# Fitting a helical minibinder to the strands of YwpF

A surface built from β-strands poses a mixed chemical problem. Aliphatic side chains that gain from burial lie beside charged groups and backbone atoms that need polar partners once water is displaced. Such a surface on YwpF, an uncharacterized protein from Bacillus subtilis, was the site for a 75-residue minibinder.

Target sequence: MKTFKLVDLNVERVDKEEQSIEQFPLIDGLIINKEDGENHWLIEALVQKEHLSFFEQLQNSQSEAKVFVTITKKSNRPAQLTAAVKNIVKLEESIQVLLYGQMVTRKQQGTETILESLVKEGYTGTKLIEAFKQKL

Starting binder: QRRYDFRDVARKVRRILARYLPRRIVDRVVQPLKAVRPASQPDTISLSEVEQVLSVLEVYGQPDSVRREIIRAIQ

Backbone model:
Amino acid sequence: MKTFKLVDLNVERVDKEEQSIEQFPLIDGLIINKEDGENHWLIEALVQKEHLSFFEQLQNSQSEAKVFVTITKKSNRPAQLTAAVKNIVKLEESIQVLLYGQMVTRKQQGTETILESLVKEGYTGTKLIEAFKQKL
Amino acid sequence: QRRYDFRDVARKVRRILARYLPRRIVDRVVQPLKAVRPASQPDTISLSEVEQVLSVLEVYGQPDSVRREIIRAIQ
């Protein structure tokens, strides 16, 4: 298990037609590589209590969300995860939110881009699968 | 519901978790112990309140035996 400083947290909502990204100012943050061979990561975020309803709604949906994290230095390129809220602890003036998920690799991001472009070009069904395999 | 001395419980929880988890994570697990107590009884804590806090250990990859070890040490 390896731990890193989490310095920025953005969460994308995917349950609406309108795409939105919410930035959560961190009082403190930690991101943990579980090193379990399955690319699982744990996000601990200490945020203001006003954000409770957002994270409770996400937890109650039991859905995964796209999460963008900046690790160690604010100047670093954000990493993407697909994660769900596993726990919320209410403190006096803040909440501690625990998200759990998998880091999205550059290969996975490239794969999604290829599929999106093929769909935009009109590929469907078996033709889409064949075209996709050819571009891997 | 039996209640235990808070300071004694917090010390035991921290000591046991320190064998399994890095200090920064131990601090993150232990910090909520203060918040789960009712404001009317700040010097004590129950086993159910401790178990509520320890429910996160599974997410940190800890086996159920760690939680049971802590509970036994409190009793």

All structures and binding outcomes here came from computational prediction, and none was measured. Each trial mutated the incumbent, the best design up to that point, and was judged against it.

## Helices 2 and 3

Trial 1 made R24N/E58W, in the binder's helices 2 and 3 respectively. The starting design had no reliable placement on the target, so neither old residue had assignable contacts. The variant ranked lower and was dropped. It too lacked a settled position, leaving no structural explanation.

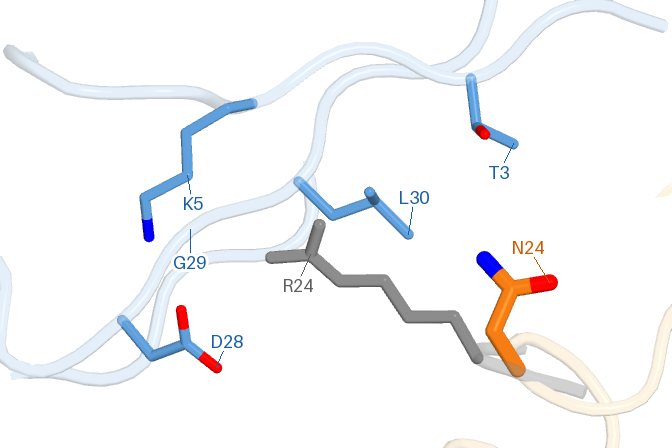
R24N beside target T3, K5, D28 and L30, with the old side chain in gray, the new one in orange and target residues in blue. Dashes in these pictures mark polar contacts in a single prediction; the text follows the consensus of the predictions, so the two can differ.

Trial 2 introduced P32L/Q52R, again one mutation in each helix, at positions with no defined partners. This design ranked far higher and became the incumbent. It now docked, with binder L32 against target L91 and Q96, and binder R52 hydrogen-bonded to the backbone of target K90. Replacing proline probably regularized helix 2 while adding a nonpolar contact, and arginine offered a long-reaching hydrogen-bond donor. Since the mutations arrived together, neither could take sole credit.

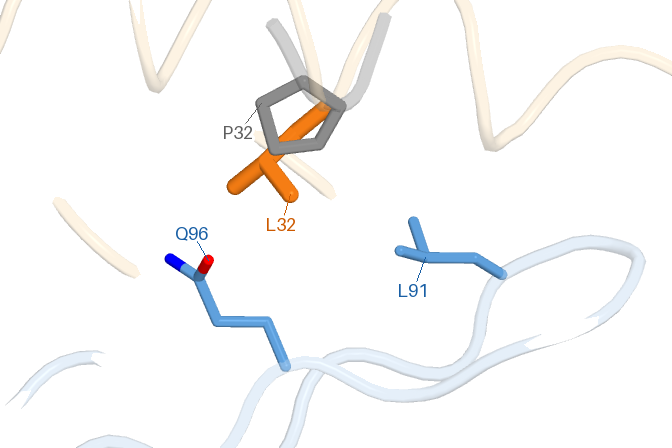
P32L with target L91 and Q96, the old binder superimposed on the new pose.

In trial 3, E58K reversed the charge of a helix 3 residue that had no persistent target contact. The ranking hardly moved, and the mutation was not kept. Lysine found no lasting partner either, which suggested that charge mattered little here, although a few contacts shifted elsewhere.

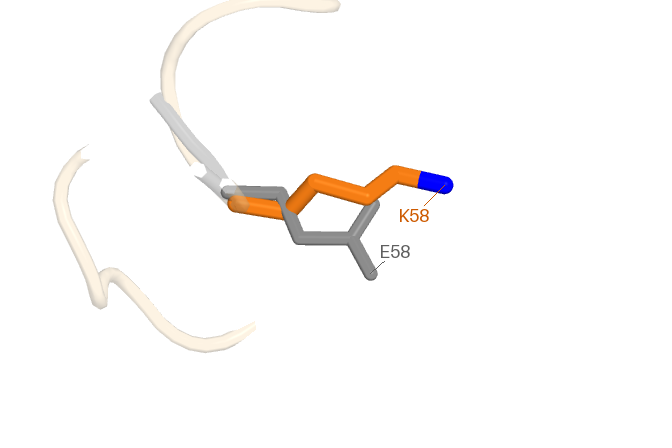
E58K, with no target residue near enough to draw.

Trial 4, R52D, reversed the charge of the arginine bonded to the backbone of target K90. The change was computed to be strongly unfavorable, and the binder no longer docked reliably. Aspartate is much shorter and cannot donate a hydrogen bond to a backbone carbonyl, so it plausibly removed an anchor. R52 stayed.

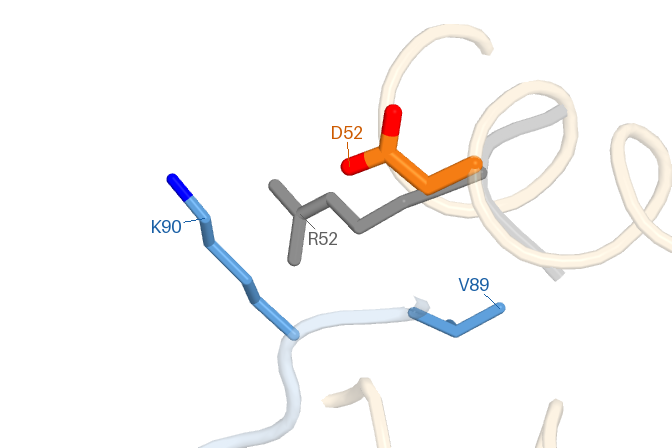
R52D near target V89 and K90.

Trial 5 combined R24Y/V56S. Binder R24 had lain against target T3 and L30 and bonded to the T3 backbone, while V56, in helix 3, touched target L98. The pair ranked level with the incumbent and was set aside. Tyrosine still met T3, without the backbone bond, and serine traded the L98 contact for a hydrogen bond to target Q96. Gains and losses may have balanced.

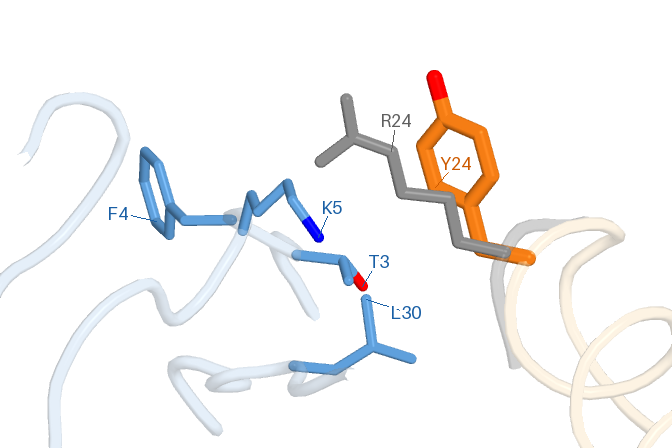
R24Y with target T3, F4, K5 and L30.

## Along helix 2

Trial 6, Q31S, shortened a side chain that hydrogen-bonded to target D28. It was computed to be neutral, so the incumbent stood. Serine made no consistent contact, implying that the glutamine's bond was dispensable, as polar contacts competing with water often are.

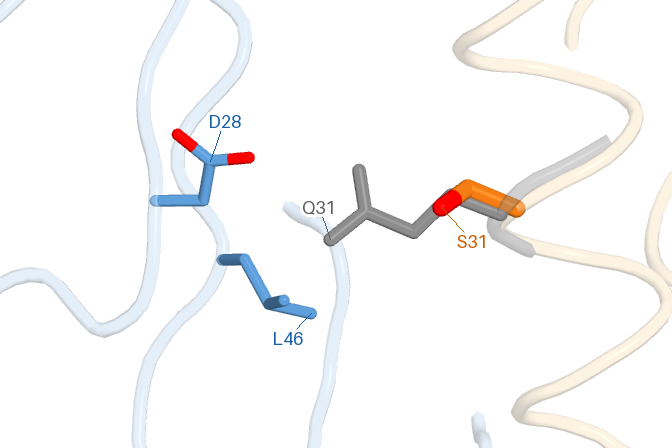
Q31S near target D28 and L46.

Trial 7 tested R28Y. The binder's arginine had formed salt bridges with target D28 and E44 and a hydrogen bond to target Q96. The mutant ranked lower and was discarded. Tyrosine spread over target D28, G29, L30, E44, L46 and Q96 and bonded to the L46 backbone, while binder L32 and A35 lost their hold on target L91. Broader coverage apparently did not repay the loss of charge pairing and neighboring packing.

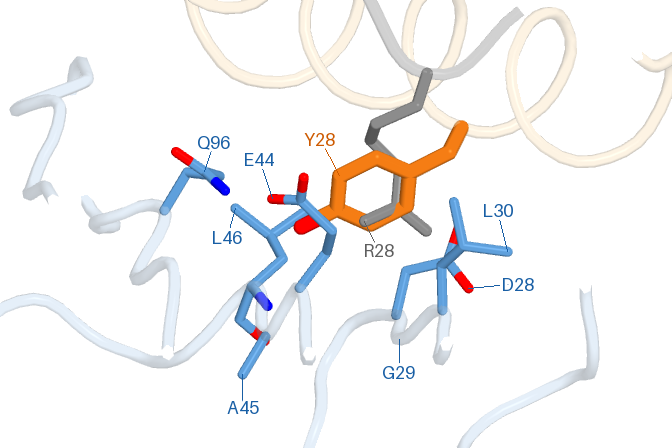
R28Y among target D28, G29, L30, E44, L46 and Q96.

In trial 8, A35M lengthened a residue that touched target L91 and shared a backbone-to-backbone hydrogen bond with target E92. It ranked slightly higher and was carried forward. Methionine preserved both interactions and also reached target L46, so a little extra nonpolar burial was the likely benefit.

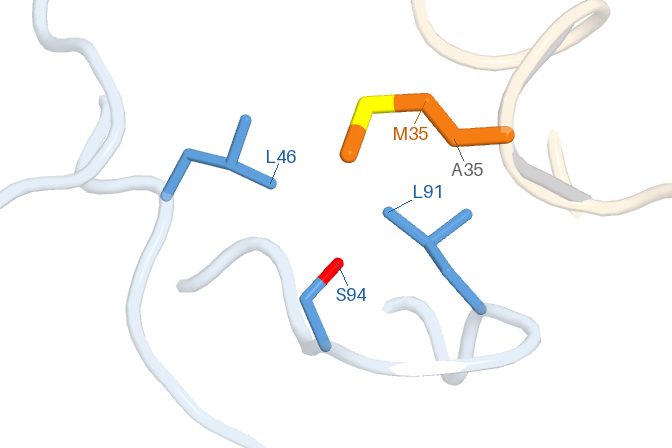
A35M with target L46, L91 and S94.

## Helix 3 and the region before it

Trial 9 made V56T, at the valine resting on target L98. The mutation was computed to be slightly favorable and joined the incumbent. Threonine, similar in shape but more polar, kept that contact. Elsewhere, binder R28 gained packing against target E44, and binder Y60 shifted from E44 toward target I32. These adjustments may have helped, but the contacts of position 56 itself did not explain the gain.

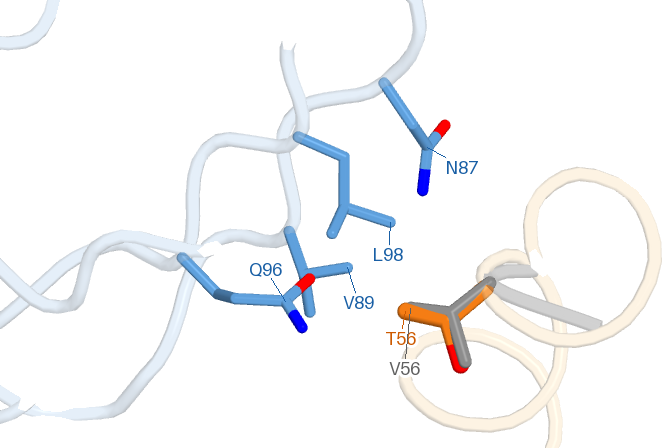
V56T with target N87, V89, Q96 and L98.

Trial 10 paired M35V/Y60F. Binder M35 had contacted target L46, L91 and the E92 backbone, while Y60, in helix 3, covered target I32, L42 and L98 and hydrogen-bonded to Q96. The variant ranked far lower and was rejected. No dependable docking remained. Valine put a branch next to the helix backbone and phenylalanine removed a hydroxyl, but this trial alone could not apportion the damage.

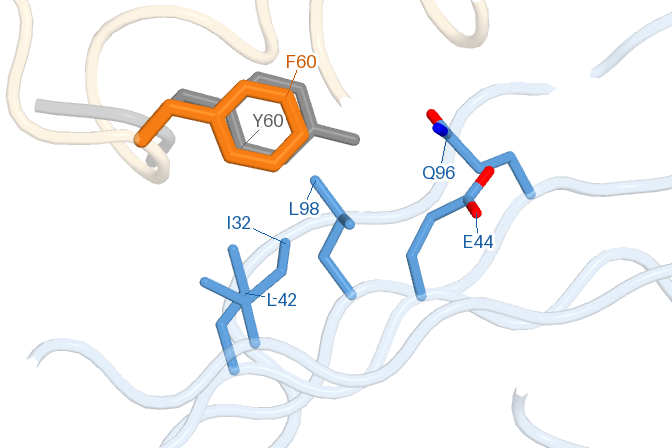
Y60F, made alongside M35V, with target I32, L42, E44, Q96 and L98.

Trial 11, P38N/Y60M, replaced the same tyrosine together with a loop proline that only grazed target E92. The ranking was essentially unchanged, and neither mutation was retained. Asparagine stayed marginal to E92, and methionine merely brushed target M1, K34, L42 and L98. At least in this combination, the ring seemed less important than its contacts had suggested.

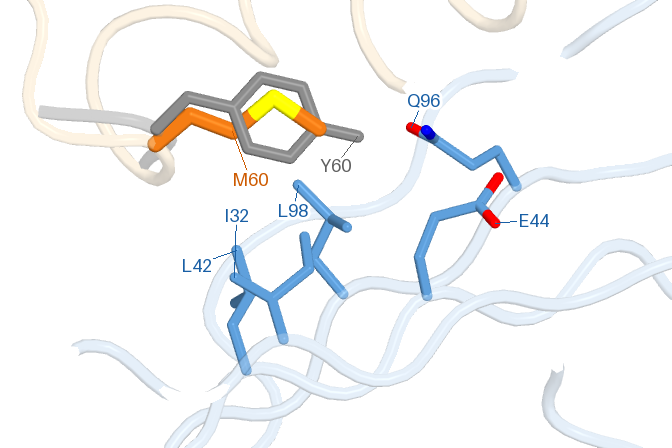
Y60M with target I32, L42, E44, Q96 and L98.

Trial 12 brought A39H/S55V. Binder A39, in the loop, had scarcely reached target E92, and S55, in helix 3, hydrogen-bonded to target N87. Together the mutations were computed to be unfavorable, and both were dropped. Histidine settled against target E92 and E93 and bonded to the latter, whereas valine made only glancing contact with N87. Losing the serine's bond was one plausible cost, though the histidine could also have contributed.

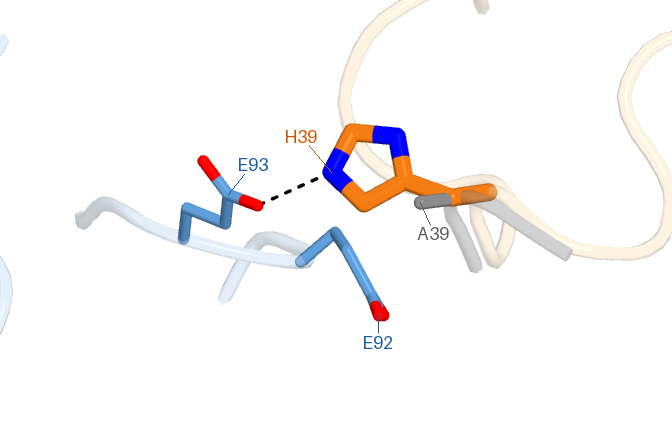
A39H beside target E92 and E93.

In trial 13, T56H put a ring where threonine had touched target L98. This ranked lower, so T56 remained. Histidine kept the L98 contact and added packing and a hydrogen bond with target N87, but binder R28 lost its packing against target D28 and E44. Given that valine, threonine and, in a double mutant, serine had been tolerated, the larger residue probably disturbed the seating of the helices.

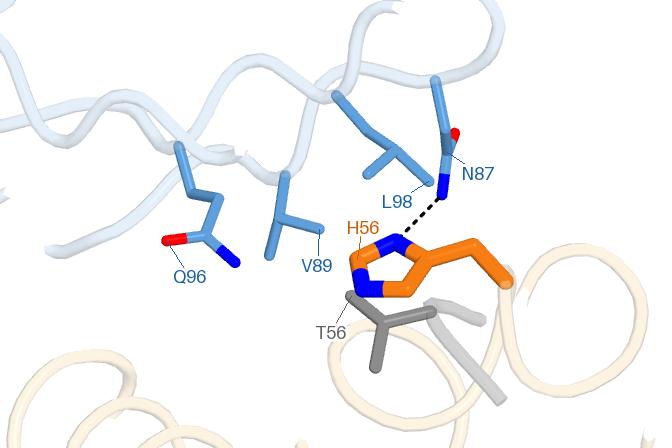
T56H with target N87, V89, Q96 and L98.

## Helix 2 against the acidic and leucine patches

Trial 14, R28T, replaced the arginine that now lay on target L30 while forming salt bridges with D28 and E44. The substitution was computed to be unfavorable and was not adopted. Threonine only skimmed target L30, E44 and Q96. With both a large and a small neutral residue ranking lower, the simplest reading was that this patch favored a positive charge on a long side chain.

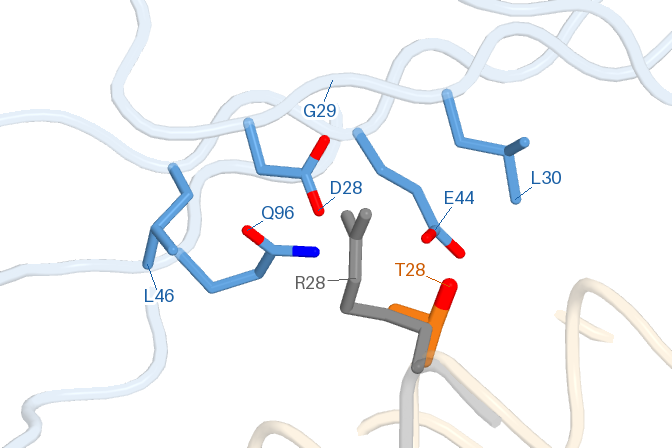
R28T among target D28, L30, E44, L46 and Q96.

Trial 15 made M35F, where methionine spanned target L46 and L91 and its backbone bonded to target E92. Phenylalanine ranked lower, leaving the incumbent in place. All those interactions survived, so the contacts offered no clear cause. A rigid ring may simply have fitted less comfortably than a flexible chain.

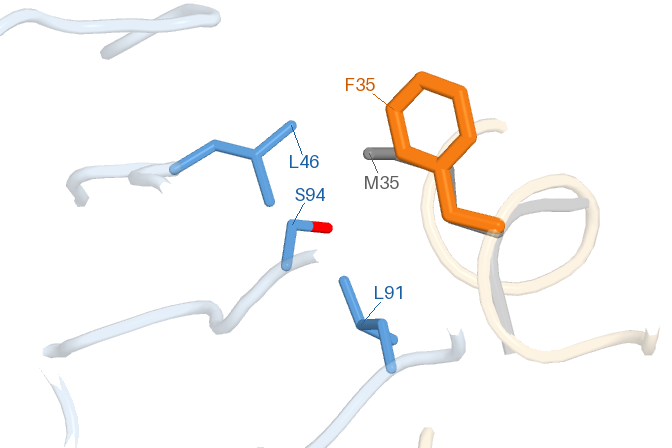
M35F with target L46, L91 and S94.

Trial 16, M35A, returned the methionine between those leucines to its starting identity. The two designs ranked about equally, and M35 was kept. Alanine gave up target L46 but held L91 and the backbone bond to E92. Taken with the slight gain in trial 8, this suggested that reaching L46 was worth little.

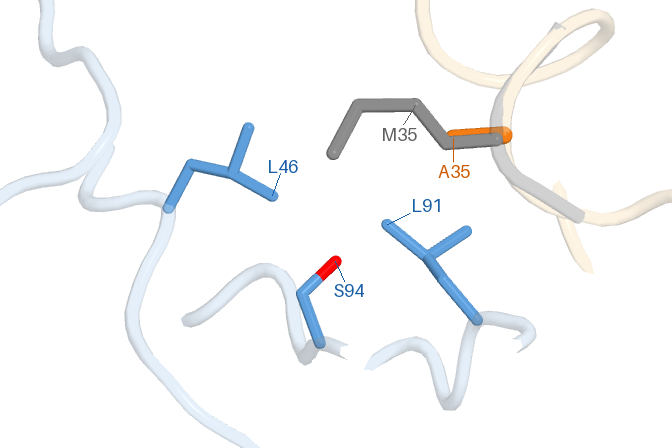
M35A with target L46, L91 and S94.

Trial 17 applied M35V alone, again replacing the methionine that met target L46, L91 and E92. It was computed to be strongly unfavorable and was discarded. Valine still touched L91, but the backbone bond to E92 disappeared, as did the bond from binder R52 to target K90. Small size was an unlikely cause, since alanine had been tolerated. More probably, β-branching distorted the local helix and spoiled the backbone pairing. This mutation could by itself account for the large drop in trial 10.

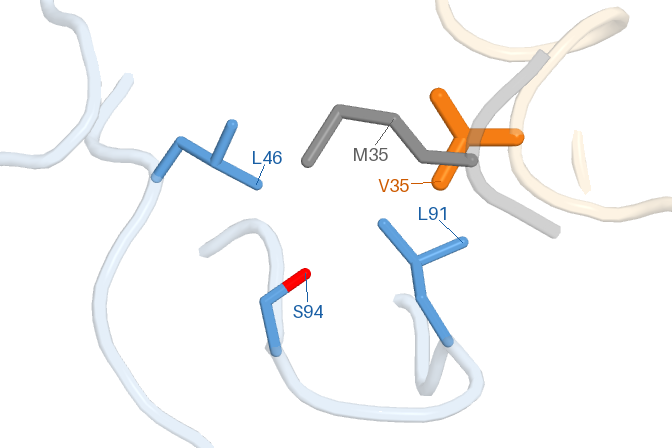
M35V with target L46, L91 and S94.

## Around the C-terminal turn of helix 3

Trial 18 introduced G61D at a binder loop glycine lying just within reach of target K34. No appreciable change in rank followed, and glycine stayed. Aspartate formed a salt bridge with K34, but binder R52 lost its bond to target K90, and binder T56 exchanged packing on target L98 for a hydrogen bond to Q96. The new ion pair may have been offset by these shifts or weakened by solvent.

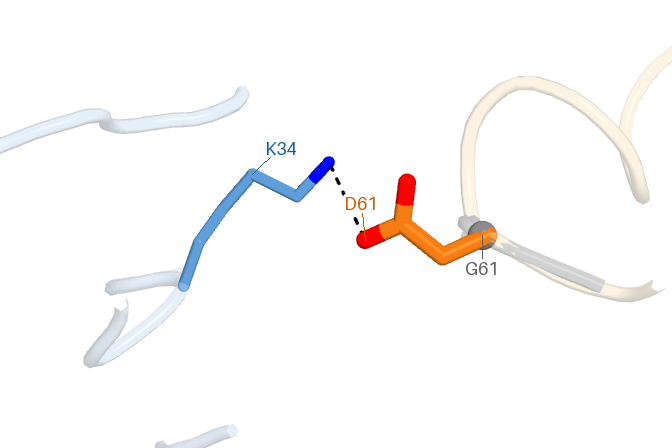
G61D beside target K34.

Trial 19 made Y60F alone, removing the hydroxyl that bonded to target Q96 from the ring lying on target I32, L42 and L98. It ranked on a par with the incumbent and was not kept. Phenylalanine retained I32 and L42, while binder T56 took up a hydrogen bond to Q96, perhaps in compensation. This further implicated M35V as the main liability in trial 10.

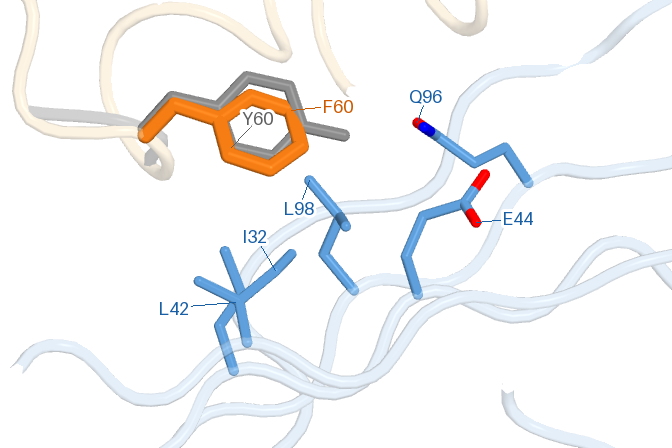
Y60F with target I32, L42, E44, Q96 and L98.

## The whole interface

The best design carried P32L/A35M/Q52R/V56T. It ranked far higher than the start and had a confidently predicted interface.

Final binder: QRRYDFRDVARKVRRILARYLPRRIVDRVVQLLKMVRPASQPDTISLSEVERVLSTLEVYGQPDSVRREIIRAIQ

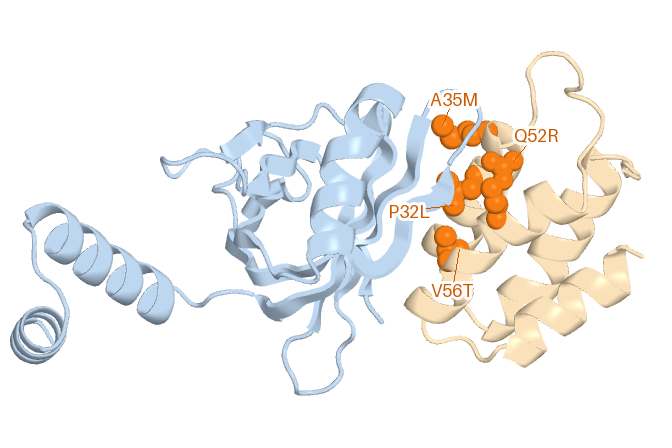
The final complex, with the target in pale blue, the binder in pale orange and side chains that differ from the start as orange spheres.

On binder helix 2, the predictions favored arginine at 28, facing target D28 and E44, and nonpolar packing around target L91 from positions 32, 35 and 36. Position 35 did best with methionine or alanine, both of which preserved the backbone bond to target E92. Binder P22, R24 and I25 extended the interface over the target's N-terminal residues.

On helix 3, they favored arginine at 52, reaching the backbone of target K90, although its benefit over glutamine was seen only together with leucine at 32. Position 56 suited a small residue, with threonine slightly ahead, and serine at 55 offered a hydrogen bond to target N87. Binder V59 and Y60 covered the patch around target L42 and L98, where position 60 tolerated other nonpolar side chains.

The predictions argued most strongly against aspartate at 52 and valine at 35, and also against phenylalanine at 35, histidine at 56 and the neutral replacements tried at 28. Added contacts did not reliably raise the rank, and matched charge, modest bulk and undisturbed backbone hydrogen bonds appeared to matter more.